# Designing a minibinder against a bacterial DUF1858 domain

The target is a DUF1858 domain-containing protein from bacteria, and the sequence used may be a single domain of it. Its binding site is mostly helical, with hydrophobic and acidic side chains close together.

Target sequence: MEITRDTIIGEVLMDYPEAQEIMLKHFGEQVACVMCPAQAFDTFGMIAEIHGIEDGVVEAMLAEMREAITAAKKEANKHLI

Starting 64-residue binder: SSSSSSVEADKALLKMFQDTLRELERQVKGASDKDREIIERKIKTARRLIAKLERRIREKEAAQ

Predicted complex (target, then binder):
Amino acid sequence: MEITRDTIIGEVLMDYPEAQEIMLKHFGEQVACVMCPAQAFDTFGMIAEIHGIEDGVVEAMLAEMREAITAAKKEANKHLI
Amino acid sequence: SSSSSSVEADKALLKMFQDTLRELERQVKGASDKDREIIERKIKTARRLIAKLERRIREKEAAQ
Repeated sequence: MEITRDTIIGEVLMDYPEAQEIMLKHFGEQVACVMCPAQAFDTFGMIAEIHGIEDGVVEAMLAEMREAITAAKKEANKHLI
Repeated sequence: SSSSSSVEADKALLKMFQDTLRELERQVKGASDKDREIIERKIKTARRLIAKLERRIREKEAAQ
């Protein structure tokens, strides 16, 4: 899965629950106040726009999520083998 | 290690998505034109994710 500004947040959470922690880390309390279940149906770009989150912050978060998902796939593959 | 995607965890997430969809469907009935477009987009997305999660649960239950 490639995670971009157009990726639906809930879709990532279904496979990689740790993504919520990464969102809180980069978006902070702003996202925590709106991390209700309905936000799961928005894209990362929409949430960033609604809260005025700087593009650089969004890109850093997406990069960290891609790394975390790669690590999670490695752990899952170890269990399958 | 029972921490990976269990059927119980998937069902809990499904309930959360279903409850949220129900609330969105209630809200759209009274929404302004601006808010209605936003809510309808979320409803469409919610239905897609719910269907995907239901399929995943059925597959996991069939494997039990």

The site includes target G10, E11, L13, M14, D15, P37, A38, A40 and F41 in helices, and I8 and D42 in loops. The binder meets it with two helices, and each candidate makes its swaps in the parent sequence, the best design so far. All structures here are computed, and the effect of each change is inferred from them rather than measured.

## The central hydrophobic patch

The first candidate, F17L with L49R, is predicted to impair binding severely. In the parent sequence, binder F17 and L49 both rest on target G10, M14 and F41; the variant has no reliable pose. Losing a ring and putting a charge in this greasy patch could each be responsible.

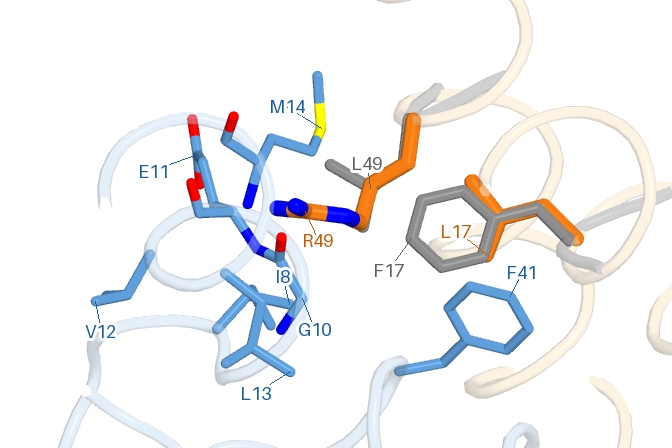
L49R and F17L laid onto the earlier pose near target G10, M14 and F41, with old side chains gray, new ones orange and target residues blue. The close-ups each come from a single predicted structure, whose polar contacts are dashed; a bond that most other predictions lack is treated as absent in the text.

With F17L and T45W, computed binding goes far down, and the binder cannot be placed with confidence. Binder T45 lies against target I8 and F41, where tryptophan may not fit, though F17L remains a suspect too.

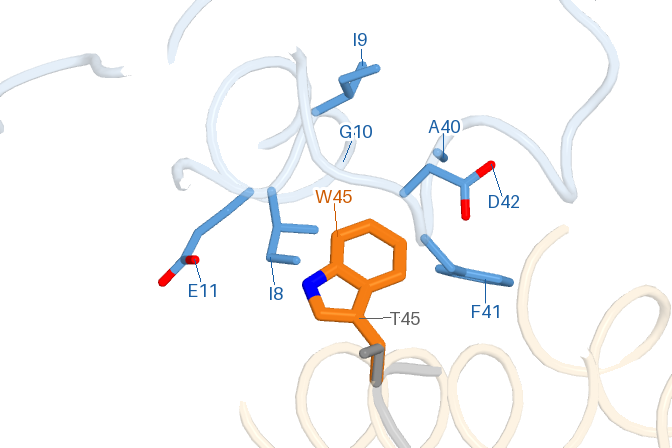
T45W overlaid on the earlier pose, beside target I8, F41 and D42.

L13W, T20Q and L49W together make the modelled interaction much weaker, leaving no dependable pose. Binder L13 had touched target M14, and binder T20 had covered target P37, A38 and F41. Two bulky rings and a longer polar side chain plausibly disrupt the fit.

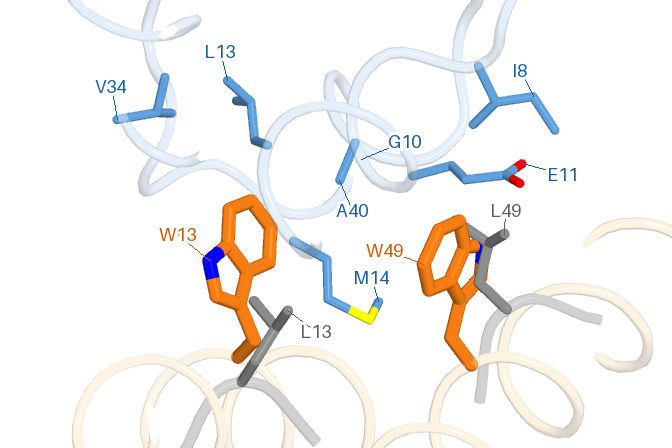
L49W and L13W near target G10, E11, L13 and M14.

The combination F17V, A46Q and R56K is predicted to be very damaging, and its placement is uncertain. It shrinks binder F17, enlarges the alanine facing target F41, and replaces the arginine that bonds to target D15 and the M14 backbone. Their effects cannot be separated.

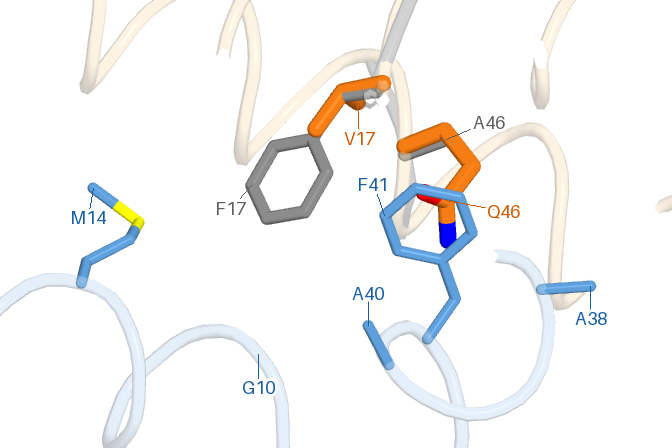
F17V and A46Q superimposed on the earlier pose, near target G10, M14 and F41.

## Helix 2 and its neighbours on the target

K42A with R56S is predicted to diminish binding. The salt bridges to target D42 and D15 disappear, as does the hydrogen bond to the target M14 backbone. Binder A42 only grazes target F41, and S56 makes no lasting contact, suggesting that long, positive side chains help at these acidic edges.

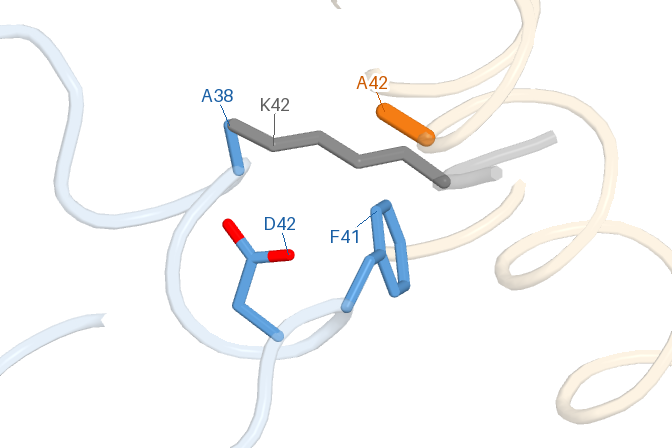
K42A beside target A38, F41 and D42.

For T45S with A46E, computed binding drops sharply and no trustworthy pose emerges. Serine lacks the methyl group that binder T45 can offer target I8 and F41, while glutamate brings bulk and charge toward the same aromatic ring. Either could spoil the packing.

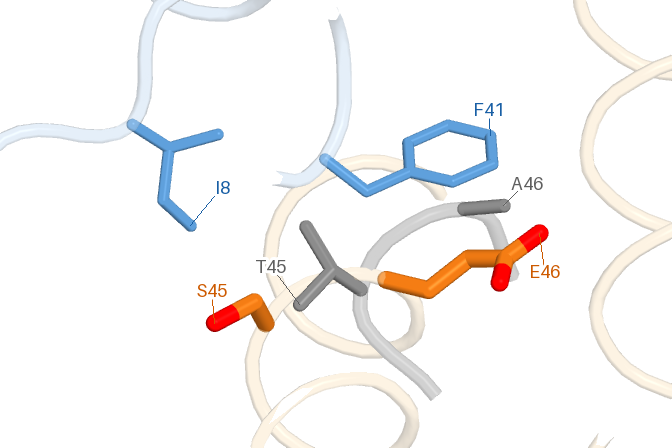
T45S and A46E with target I8 and F41.

## Helix 1 along the target surface

F17Y with K44R leaves predicted binding about the same. Binder Y17 keeps target F41, gains A40 and hydrogen-bonds to the G10 backbone, but gives up F17's packing against target G10 and M14. The trade may be even. Binder position 44 has no steady contact either way, and neither swap is kept.

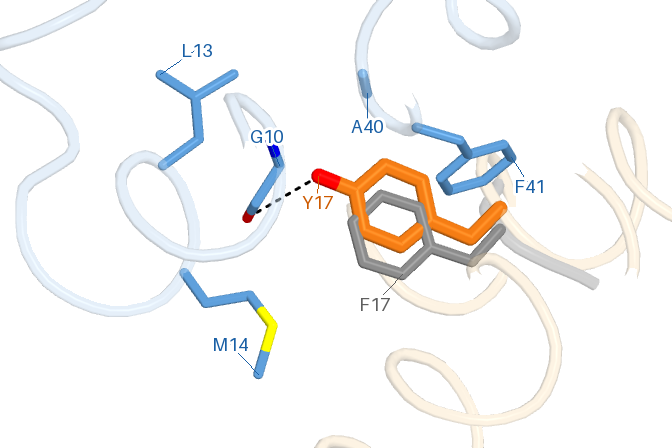
F17Y among target G10, M14, A40 and F41.

When M16L, F17Y and K52I come together, the modelled interaction gets weaker. Binder L16 settles more firmly on target P37, but Y17 lies against target P37, A40 and F41 without its backbone bond. Binder I52 retains target M14 but cannot form lysine's salt bridge to target E11, and binder L13 loses target M14. These losses may outweigh the added packing.

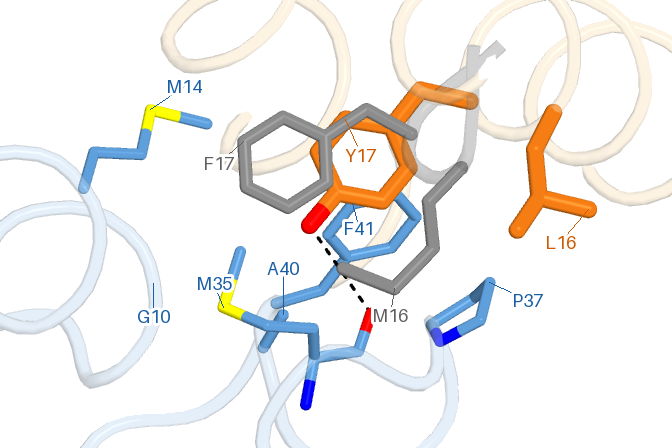
F17Y and M16L near target G10, P37, A40 and F41.

Pairing F17Y with A46M is predicted to impair binding greatly, with no well-defined pose. Since tyrosine was tolerated alongside K44R, suspicion falls on the methionine, which may crowd target F41 where alanine fits.

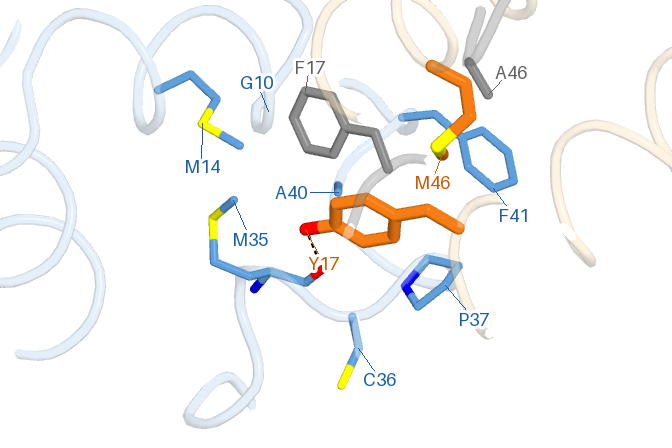
F17Y and A46M near target P37, A40 and F41.

S6A, L13F and F17Y are together predicted to boost binding, and all enter the parent sequence. Binder F13 reaches target L13 as well as M14. Binder Y17 hydrogen-bonds to the target G10 backbone while packing against target G10, A40 and F41. Binder position 6 stays out of contact, and R56 loses its bond to the target M14 backbone. Broader aromatic coverage is a likely reason for the gain, though no swap is isolated.

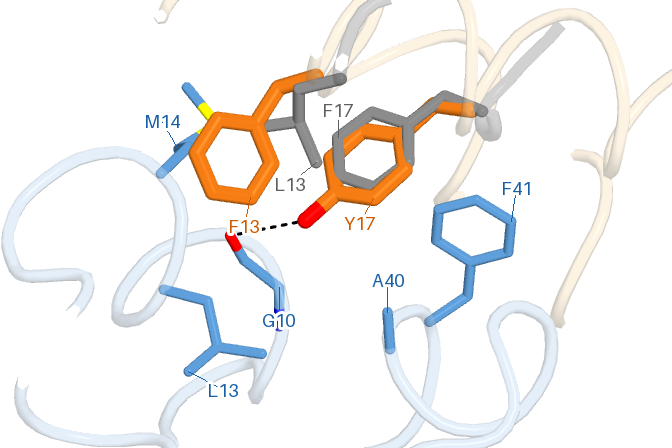
F17Y and L13F against target G10, L13, M14, A40 and F41.

Y17I with R56V sends computed binding steeply down, and the pose becomes unreliable. Isoleucine has neither the ring nor the hydroxyl that binder Y17 presents to the target, and valine cannot pair with target D15.

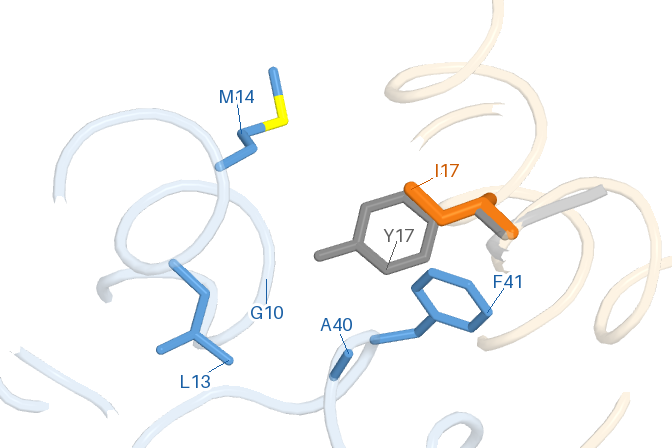
Y17I placed on the earlier pose, near target G10, A40 and F41.

S2A with F13M is predicted to impair binding. Binder position 2 makes no steady contact before or after, while M13 holds target M14 but loses target L13. This supports the idea that the broad phenyl ring is useful here.

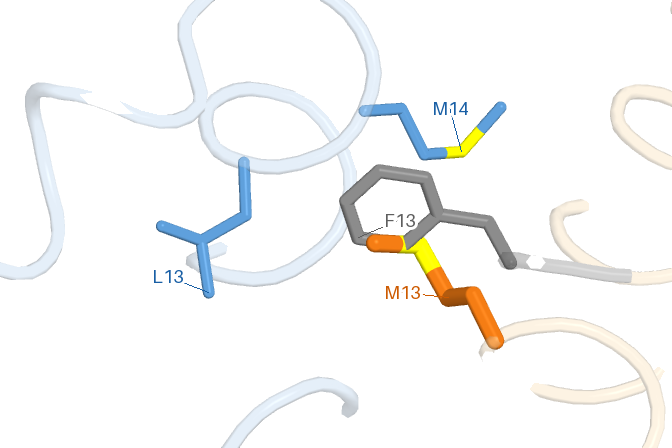
F13M beside target L13 and M14.

## The rim and outlying positions

The swaps S3L and Q27M are predicted to improve binding, and both are carried forward. Neither binder position touches the target steadily, before or after, so the contacts do not explain the gain.

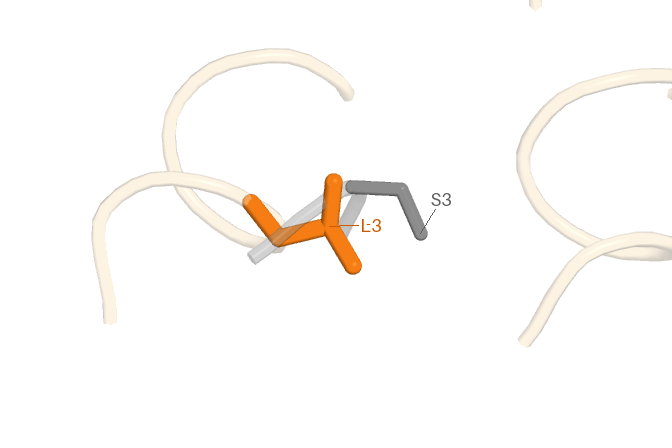
S3L, with no target residue close enough to draw.

With K42D and A46M, the modelled interaction gets far weaker and has no convincing pose. Binder K42 had packed against target F41 and paired with target D42, which aspartate would be expected to repel. Methionine again replaces the small alanine facing target F41.

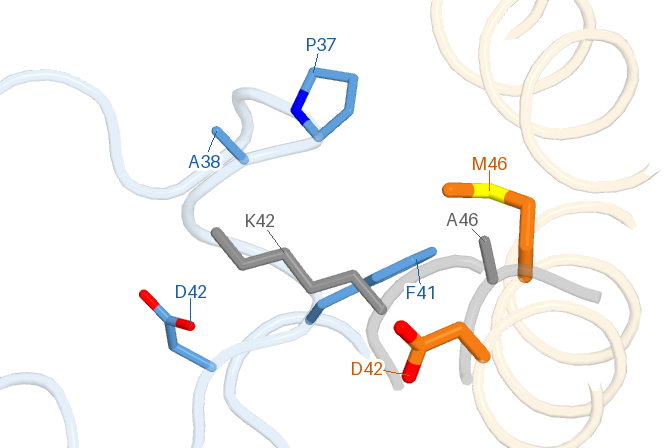
K42D and A46M near target A38, F41 and D42.

K42Y with L53I is predicted to diminish binding substantially. Binder Y42 packs against target F41 and D42, trading the salt bridge for a hydrogen bond, and I53 still meets target M14. Although binder K52 gains packing on target E11, binder Y17 loses its bond to target G10, T20 loses target A38, and R48 loses its salt bridge to target E11. Such scattered losses suggest that the whole interface shifts.

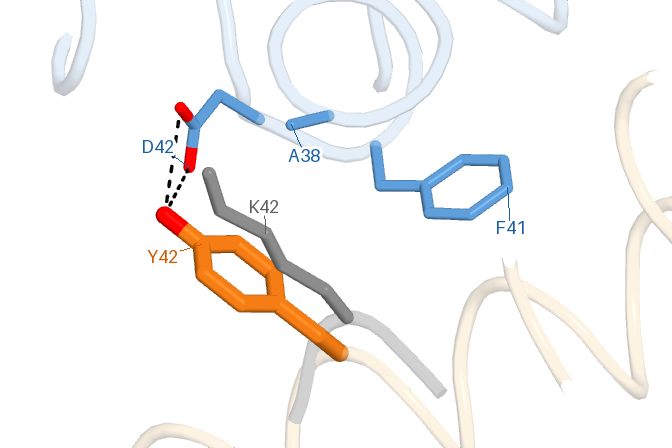
K42Y beside target A38, F41 and D42.

Computed binding goes up with V7I and M16L, and both join the parent sequence. Binder position 7 remains off the target, and L16 rests on target P37, as M16 does in the parent. Leucine may fit the proline ring better, but the contacts show no clear cause.

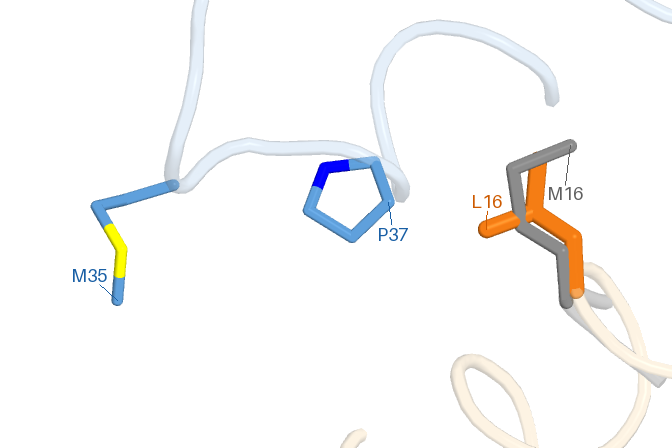
M16L with target M35 and P37.

A12F with A51G is predicted to be tolerated, with little change in binding, and is not kept. Neither binder position has a steady target contact in either form.

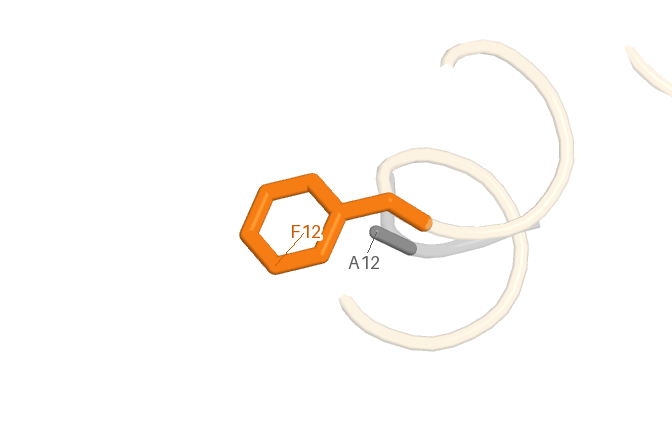
A12F, with no target residue near enough to be shown.

A9N, K44R and E59A leave computed binding essentially level, so the parent sequence stands. Binder N9 adds a hydrogen bond to the target M14 backbone, while positions 44 and 59 stay out of contact. A bond at the rim may gain little over bonding to water.

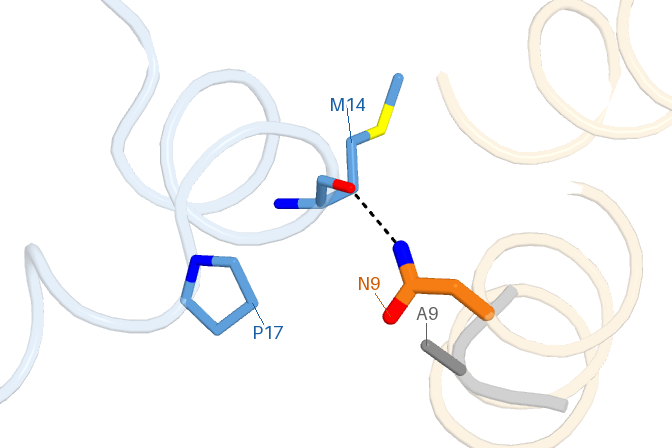
A9N near target M14 and P17.

## The complete interface

The best design carries S3L, S6A, V7I, L13F, M16L, F17Y and Q27M. It has a confidently modelled interface and is predicted to bind far better than the start.

Final sequence: SSLSSAIEADKAFLKLYQDTLRELERMVKGASDKDREIIERKIKTARRLIAKLERRIREKEAAQ

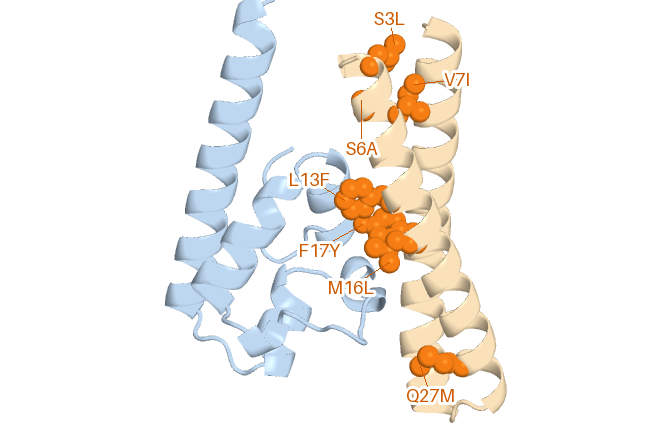
The final complex, with the target pale blue, the binder pale orange and side chains that differ from the start shown as orange spheres.

The predictions favor a close-fitting hydrophobic centre over target G10, M14 and F41. On binder helix 1, that means phenylalanine at 13 to span target L13 and M14, leucine at 16 against target P37, and an aromatic ring at 17, where tyrosine can also bond to the target G10 backbone. Compact binder T20, T45 and A46 surround target F41 along with L24, while binder L49 and L53 cover target M14.

At the edges, the predictions favor long, positive side chains: binder K42 for target D42, R48 and K52 for target E11, and R56 for target D15.

Because swaps came in groups, the warnings rest on patterns. The predictions disfavor aliphatic residues at binder position 17, anything larger than alanine at 46, tryptophan at 45, tryptophan or arginine at 49, and removal of the positive charges that face the target's acids.